The target is a bacterial YkgJ family cysteine cluster protein: MSKAKKTAALKRLADLYRRMDEAYAAAAEPLELTCAGCADSCCETVFRHHTYVEWAGLWAGLSALPAPRQAEIREAAENWLRRHQNPPLPGVRPRVPCPLSAESPEGLRCGLYEVRPMVCRLHGVPNVLLHPRTGKSAFPGCDRAQSLAKTCEPAPLDRTPLLTELARLEMEMVGRERMGKLPRVDLTIAEMILLGQPKI

The starting binder is a nanobody (VHH): QVQLVESGGGLVQPGGSLRLSCAASGFDIKYAYFNWYRQVPGQGLEWVTSINFLGFTRYADSVKGRFTVSRDNPKSTVSLQMNSLKPEDTGVYYCMAGTLFNRENGHWGQGTQVTVSS

In silico complex, binder last:
């Protein structure tokens, strides 16, 4: 894959991420949803991510960090994988922060916030996805969002056009022929870190 | 065709050792994770040990310190070294595998019998 083609795709990904943040804000506003004072950390949730373009974007952000910070994140990813097995063991629910978590005055925050994947961006608000192969899925929002929704009925964020554009960016970055030969991405953040740059 | 074939089972006296092998074919072991389960007579299927694609291992409390799981990616095999065997370790041992790129389609071997008896 050419360097120019990758750079162009990642610029479009950054723009798509900004539009995701706008969609999130629009869905969160009627609920007055904020994470201020929340005892939960969504970064302890095991999220899976499904595109090479998001994987590449994450590594672009990671590679720009100072080498000592990259080493700390790699060690945290190894520790995360020692606590999580595949498939998950019955009754075992590790509460280990995402390897990208960083301390801040407001608590734990993503250390690569601007390049975090779609699922991490949209988790808190109620959202829906209409997938042509798998049908409709819905997420009622995080626990706080669900409590706030009891006093109003906000329209859920529709992820479908955002996911469609994300898939288009992936296809344009990788190319149709190569996409047909690559395995599907179904990776946690820790796995993306330890596998290295996507080989596309 | 993905296949997992267990071997190395047999009859052994208490305190003895066995080494089970799981030969994998039809996929790239590099991204695979493996589990050993056992079916104990009169009980359900019991998880025994796991080894992930990086070689990180976990063990059930009942076998910790006695069993060691390992992988040999060039030979496409996973092994389970079982030491200090007890009668309660008797059962059919199954190798199970999945990959990071197809987690929902796990594969199972046919099993190998381990009998620990005087």
């Amino acid at each position: 894959m050419s360097k120019a083609k990758k750079t162009a795709a990642l610029k479009r990904l950054a723009d798509l991420y900004r539009r995701m943040d706008e969609a999130y804000a629009a869905a969160a506003e009627p609920l007055e949803l904020t994470c201020a004072g929340c005892a939960d950390s969504c970064c302890e949730t095991v999220f899976r991510h499904h595109t090479y373009v998001e994987w590449a974007g994450l590594w672009a952000g990671l590679s720009a960090l100072p080498a000592p910070r990259q080493a700390e994140i790699r060690e945290a990813a190894e520790n995360w994988l020692r606590r999580h097995q595949n498939p998950p063991l019955p009754g075992v629910r590790p509460r280990v922060p995402c390897p990208l978590s960083a301390e801040s005055p407001e608590g734990l925050r993503c250390g690569l916030y601007e390049v975090r994947p779609m699922v991490c961006r949209l988790h808190g608000v109620p959202n829906v996805l209409l997938h042509p192969r798998t049908g409709k899925s819905a997420f009622p929002g995080c626990d706080r969002a669900q409590s706030l929704a009891k006093t109003c009925e906000p329209a859920p964020l529709d992820r479908t056009p955002l996911l469609t554009e994300l898939a288009r960016l992936e296809m344009e970055m990788v190319g149709r022929e190569r996409m047909g030969k690559l395995p599907r991405v179904d990776l946690t953040i820790a796995e993306m870190i330890l596998l290295g740059q996507p080989k596309i | 065709q993905v296949q997992l074939v267990e071997s190395g089972g047999g009859l052994v006296q208490p305190g003895g050792s066995l080494r089970l092998s799981c030969a994998a074919s039809g996929f790239d072991i590099k991204y695979a994770y493996f589990n050993w389960y056992r079916q104990v007579p009169g009980q359900g299927l019991e998880w025994v040990t796991s080894i992930n694609f990086l070689g990180f291992t976990r063990y059930a409390d009942s076998v910790k310190g006695r069993f060691t799981v390992s992988r040999d990616n060039p030979k496409s095999t996973v092994s389970l070294q079982m030491n200090s065997l007890k009668p309660e370790d008797t059962g059919v041992y199954y190798c199970m595998a999945g990959t990071l790129f197809n987690r929902e389609n796990g594969h199972w071997g046919q099993g190998t019998q381990v009998t620990v008896s005087s």

Residues are numbered sequentially along each chain, not by an antibody scheme. All structures are modelled, and every binding outcome is a prediction drawn from them rather than a measurement.

The site on the target spans a helical stretch bearing E78, L81 and R82, the loop after it with Q85, N86, P87 and L89, and a second helical stretch bearing E191, L194 and L195. Target R48, W55, K199 and the loop from P183 to T188 also line it.

In the starting design, the binder's CDR1 meets target N86 and L195, while CDR2 lies against both helical stretches and target Q85. CDR3 reaches target R48, W55, N86, P87, P183, D186 and E191, and the binder's framework residue W47 rests on target L89.

## Trial 1: Y33N + F53W + L100R

In the starting design, binder Y33 lies against target N86, F53 against target L81 and L195, and L100 against target E191. The triple mutant scores far below the start. It cannot be placed reliably on the target, so no contacts show which mutation is responsible.

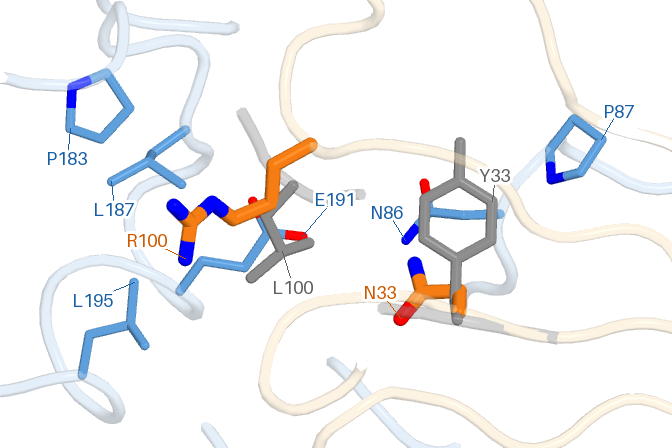
L100R and Y33N are laid onto the earlier pose near target N86, P87 and E191, with old side chains gray, new ones orange and target residues blue. Here and below, any dashes link polar atoms that lie close in one sampled model; the text counts only contacts that most of the models share.

## Trial 2: Y33N

This time only the tyrosine against target N86 changes. The variant is predicted to bind far more weakly than the start, and again its placement is uncertain. Y33N is therefore enough to cause a large loss, probably because a short amide cannot cover the target loop as an aromatic ring does.

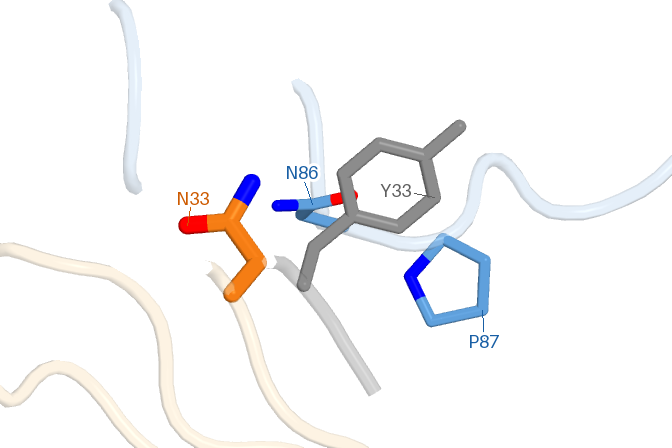
Y33N is shown beside target N86 and P87.

## Trial 3: R58S

Binder R58, in CDR2, leans on target Q85. With serine here the design outperforms the start in silico and becomes the running best. S58 forms a hydrogen bond to target Q85, which suggests that a compact polar group suits this neutral amide better than a long, charged side chain.

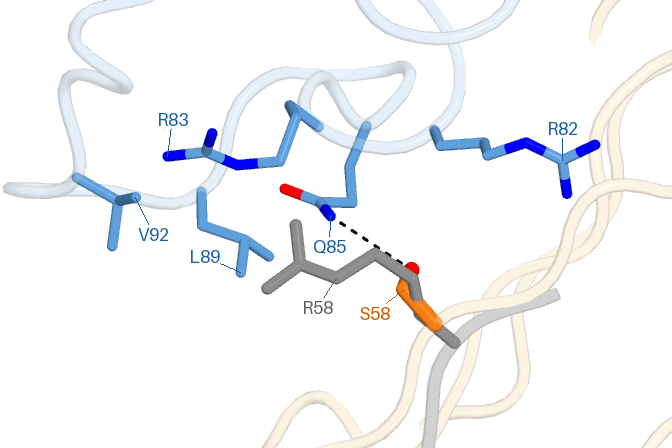
R58S appears with target Q85 and nearby R82, R83 and L89.

## Trial 4: L54A + S58N

Binder L54 contacts target L194, and S58 holds the hydrogen bond to target Q85. The pair scores about level with the running best and is not carried forward.

A54 has no stable contact, while N58 lies against target Q85 and hydrogen-bonds to the backbone of target R82. Binder W47 also gains target Q85, and binder F53 gains target L194. These additions may offset the missing leucine, or both mutations may simply matter little.

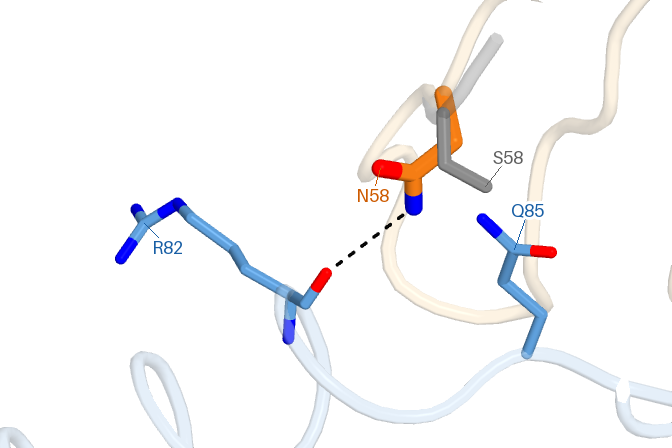
S58N is drawn with target R82 and Q85.

## Trial 5: S50N + F53W

Binder S50 only grazes target Q85, whereas F53 sits against target L81 and L195. This variant is expected to be a stronger binder, and both mutations join R58S in the running best.

N50 now makes fuller contact with target Q85. W53 keeps target L81 and trades L195 for E191. Either the longer amide or the broader ring could supply the gain, as neither is tested alone.

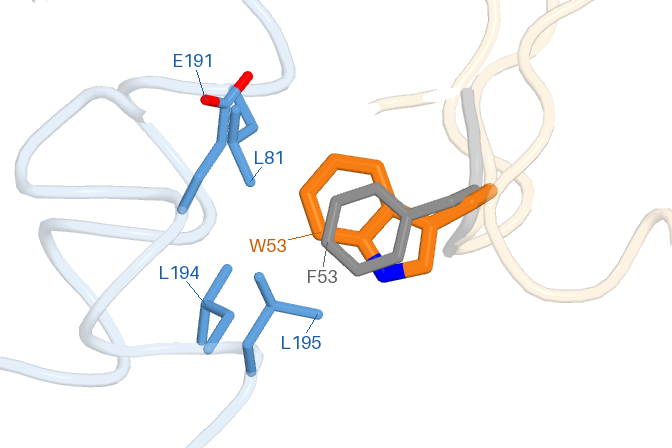
F53W is shown among target L81, E191, L194 and L195.

## Trial 6: R103I

Binder R103, in CDR3, forms a salt bridge with target E191 and hydrogen bonds to target N86 and the backbone of D186. It also lies against target R48, despite their like charges. The mutant scores far below the running best.

I103 keeps no lasting contact, and binder F101 loses a contact with target L187. Isoleucine offers neither charge nor side-chain hydrogen bonds, so the arginine's polar network appears to be worth much more than any repulsion from target R48 costs.

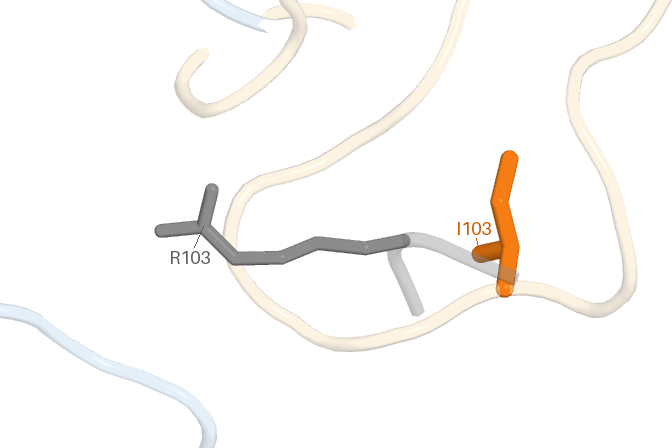
R103I is shown with the old binder laid onto the new pose and no target residue near enough to draw.

## Trial 7: N50S + W53F + F56G

Two mutations revert binder N50, on target Q85, and W53, on target L81 and E191. The third removes a ring that lies across target E78, L81 and R82. The result is predicted to bind more tightly and becomes the running best, carrying R58S + F56G relative to the start.

S50 and G56 only brush target Q85 and R82, respectively. However, F53 now contacts target L81, L194 and L195, binder N52 gains target L81, and binder W47 gains target Q85. Only F56G separates this design from that of trial 3, so it accounts for the gain over that design. Removing the ring may let the rest of CDR2 settle closer to the target.

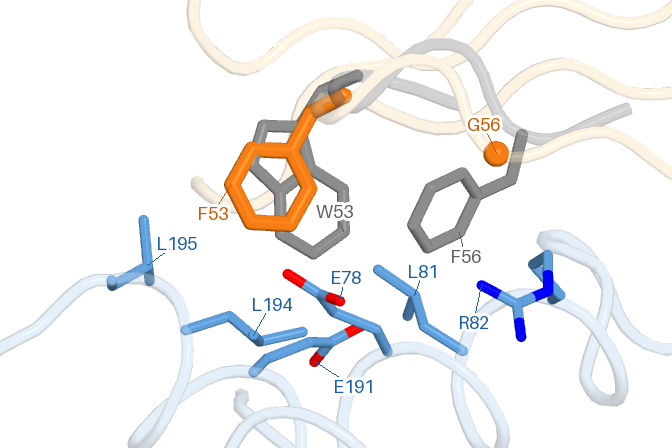
W53F and F56G appear with target E78, L81, R82, L194 and L195.

## Trial 8: Y31F + L100P

Binder Y31 touches target L195, and L100 touches both target E191 and L195. The double mutant underperforms the running best in silico by a wide margin.

F31 retains target L195, but P100 holds only target E191. Proline may cost hydrophobic contact and constrain the CDR3 backbone, although a role for the lost tyrosine hydroxyl cannot be excluded.

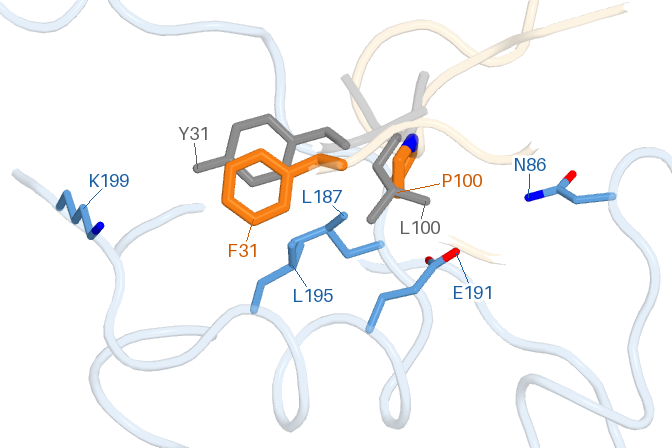
L100P and Y31F are drawn near target L187, E191, L195 and K199.

## Trial 9: L54F + R103D + E104N

Binder L54 rests on target L194, R103 bonds to target N86, D186 and E191, and E104 has no regular partner. The variant is expected to be a much weaker binder than the running best, and the model finds no dependable placement for it. An aspartate facing target E191 would turn attraction into repulsion. That fits trial 6, though the other mutations may contribute.

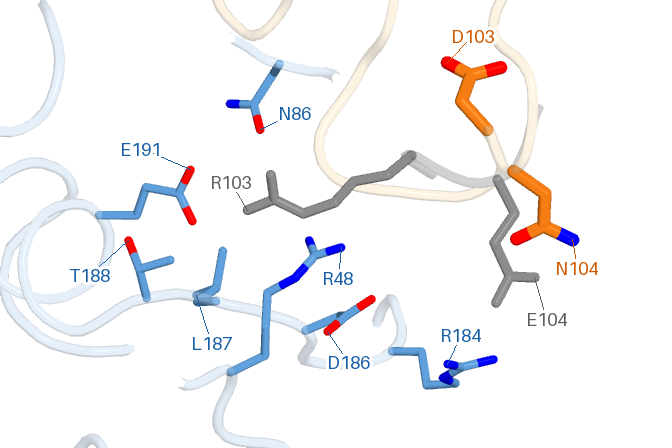
R103D and E104N are laid onto the earlier pose near target R48, N86, D186 and E191.

## Trial 10: L54K + S58R

Positive side chains replace the binder leucine on target L194 and the serine bonded to target Q85. Together they score far below the running best.

The binder shifts. K54 forms a salt bridge with target E78 and touches R82, while R58 only skims target N86, P87 and L89. Binder Y33 and N35 both lose their hold on target N86, and binder K30 moves away from target K199. The new salt bridge apparently cannot make up for a loosened grip on the loop.

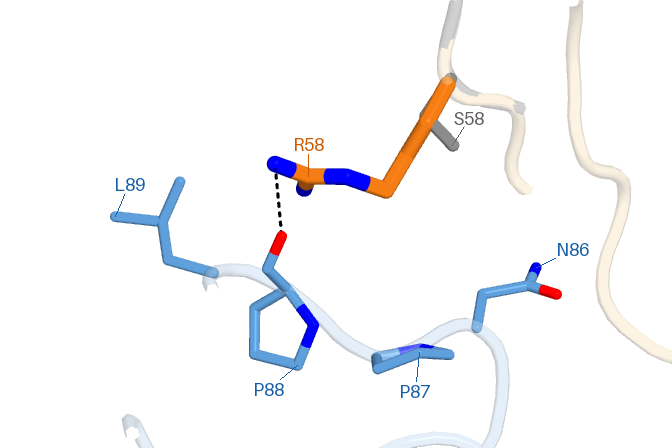
S58R is shown by target N86, P87, P88 and L89, with the old binder laid onto the new pose.

## Trial 11: E104I

Binder E104, in CDR3, makes no consistent contact with the target. The isoleucine variant is predicted to bind more weakly than the running best. I104 makes none either, so the contacts do not explain the loss.

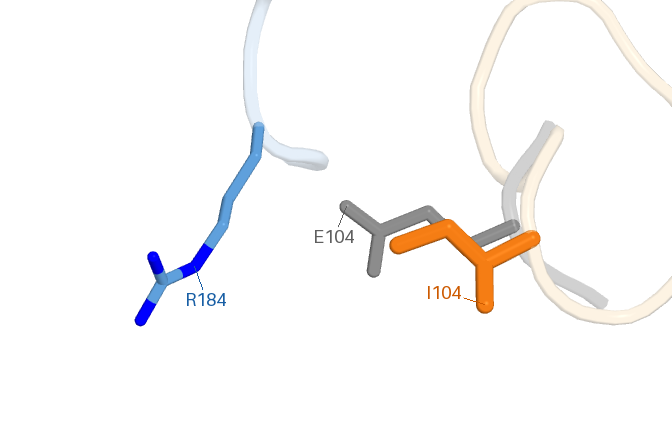
E104I is drawn with target R184.

## Trial 12: F53L + L54V + F101S

Binder F53 covers target L81, L194 and L195, and L54 shares target L194. Binder F101 lies against target W55, P183 and L195. In silico, this combination greatly underperforms the running best.

The binder adopts a different pose, with L53 on target E191 and L195, V54 on target L194 and L195, and S101 just reaching target R48. Removing two aromatic rings from hydrophobic patches is a plausible cause, but their separate effects are not resolved here.

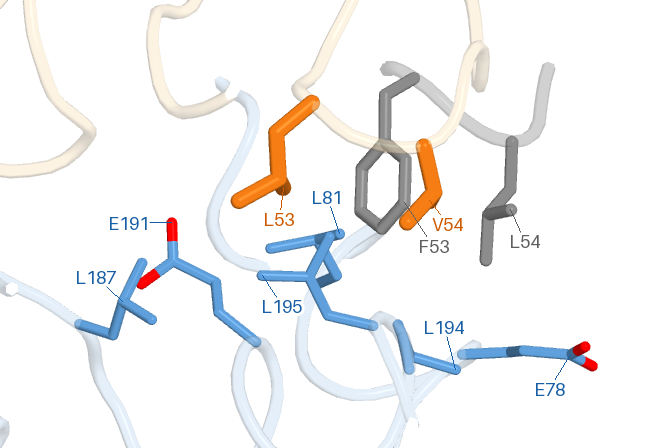
F53L and L54V appear among target L81, E191, L194 and L195.

## Trial 13: Y33F + S58N + F101K

Binder Y33 contacts target N86, S58 bonds to target Q85, and F101 occupies the patch of target W55, P183 and L195. The variant scores far below the running best and has no trustworthy pose. Since S58N is tolerated alongside L54A in trial 4, suspicion falls more on the lysine's charge in a nonpolar patch, or on the hydroxyl lost from Y33.

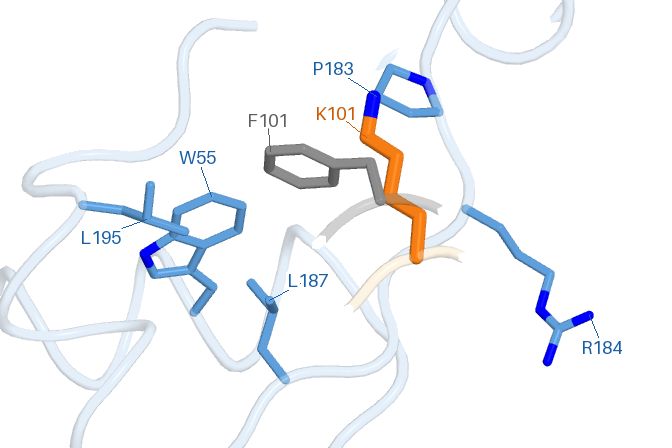
F101K is laid onto the earlier pose beside target W55, P183 and L195.

## Trial 14: G56D + F101L

Binder G56 makes only glancing contact with target R82, while F101 sits on target W55, P183 and L195. Binding is predicted to be far weaker than for the running best, and the pose is unresolved. Aspartate may crowd the space that glycine frees, or leucine may cover the hydrophobic patch less well than a flat ring.

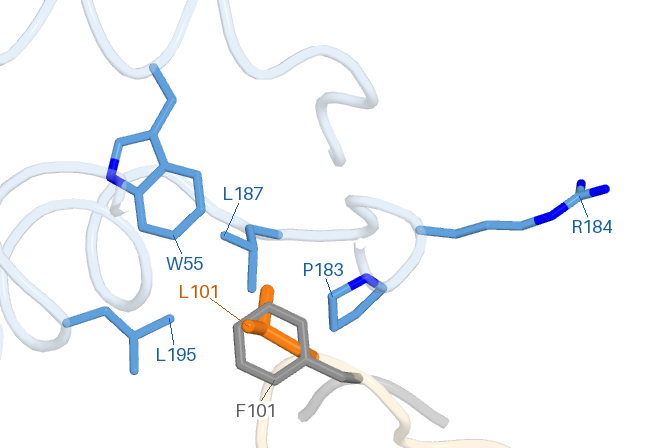
F101L is shown with target W55, P183, L187 and L195.

## Trial 15: F53L

The binder ring spanning target L81, L194 and L195 is replaced on its own. This design scores below the running best.

L53 scarcely reaches target L194, and its neighbours rearrange. Binder N52 swaps its packing on target L81 for hydrogen bonds to the backbone of L81 and R82. Binder S50 takes over from W47 on target Q85, and binder K30 leaves target K199. The new bonds seem not to repay the loss of a ring that bridges both helical stretches.

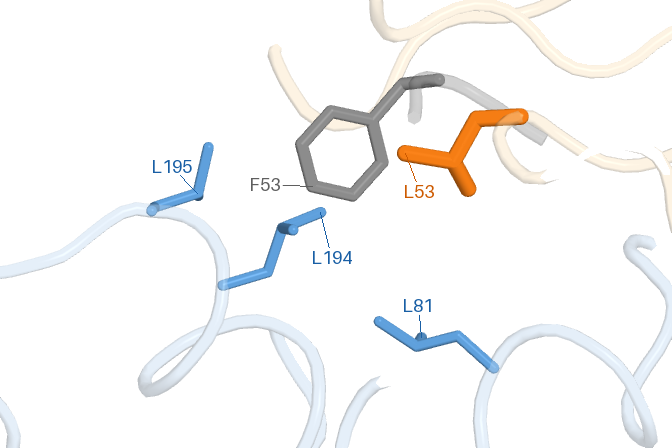
F53L is drawn with target L81, L194 and L195.

## Trial 16: L54K + S58N + E104R

Binder L54 meets target L194, S58 bonds to target Q85, and E104 lacks a stable contact. The triple mutant is expected to be a far weaker binder than the running best, and it cannot be positioned with confidence. Both L54K and removal of E104 feature in earlier losses, so added positive charge may be unwelcome at these positions, though neither mutation is isolated.

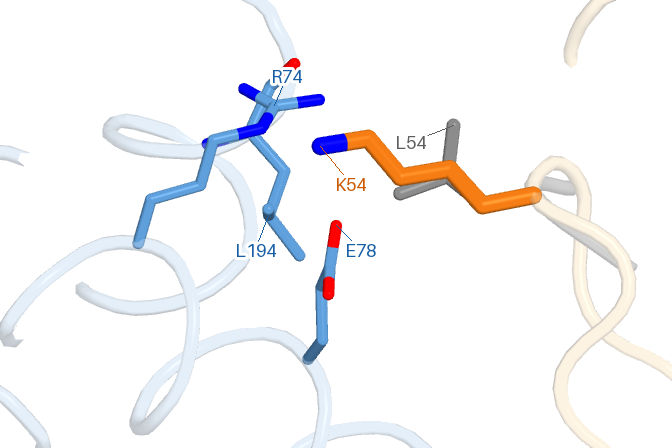
L54K is laid onto the earlier pose near target R74, E78 and L194.

## Trial 17: Y33W + S58H

Larger side chains replace binder Y33, on target N86, and S58, on target Q85. The pair heavily underperforms the running best in silico.

W33 touches target N86 and hydrogen-bonds to its backbone, while H58 contacts target R83 and Q85 and bonds to the latter. Binder L54 gains target E78 and L81, and binder N52 exchanges packing on target L81 for a bond to its backbone. Binder F53 loses target L195, and binder K30 parts from target K199. Extra bulk may displace CDR2, but the contacts do not clearly explain so large a loss.

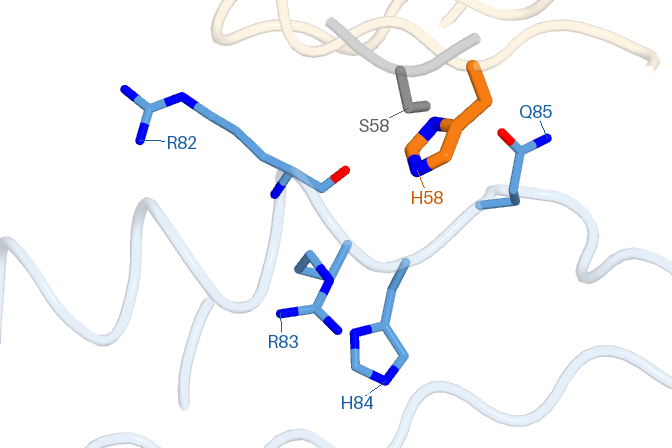
S58H appears beside target R82, R83, H84 and Q85.

## The final design

The overall best is the design from trial 7, R58S + F56G, which scores far above the start and has a confidently modelled interface: QVQLVESGGGLVQPGGSLRLSCAASGFDIKYAYFNWYRQVPGQGLEWVTSINFLGGTSYADSVKGRFTVSRDNPKSTVSLQMNSLKPEDTGVYYCMAGTLFNRENGHWGQGTQVTVSS

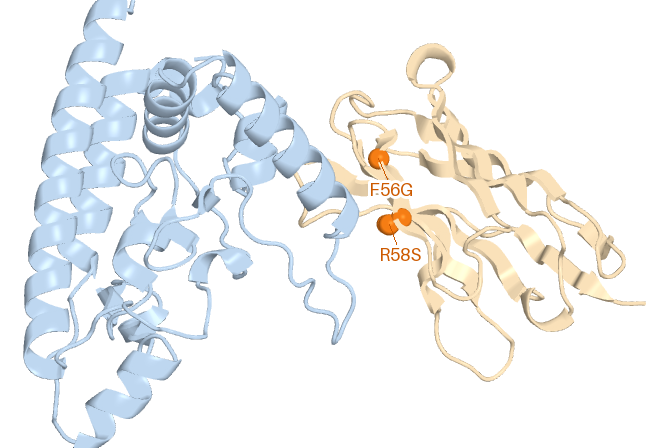
The final complex shows the target in pale blue and the binder in pale orange, with the changes from the start, R58S and F56G, as orange spheres.

## What this target wants

The predictions favor a binder that holds the target loop around N86 and the nearby hydrophobic patches together. Single mutations support three binder residues: tyrosine at 33 against target N86, arginine at 103 bonding to target N86, D186 and E191, and an aromatic ring at 53. Phenylalanine at 53 spans target L81, L194 and L195, and tryptophan also does well when paired with S50N.

Elsewhere in CDR2 the predictions favor small residues: glycine at 56, and serine at 58 to bond with target Q85. Binder F101 on target W55, P183 and L195 also looks worth keeping, as do binder Y31 and L100 on target L195, although that evidence comes only from combined mutations.

The predictions argue against replacing binder E104, despite its lack of steady contact. With less certainty, they disfavor lysine at binder positions 54 or 101, proline at 100, and enlarging 33 and 58 together. In these models, a new hydrogen bond or salt bridge is no assurance of a gain when existing packing is lost along with it.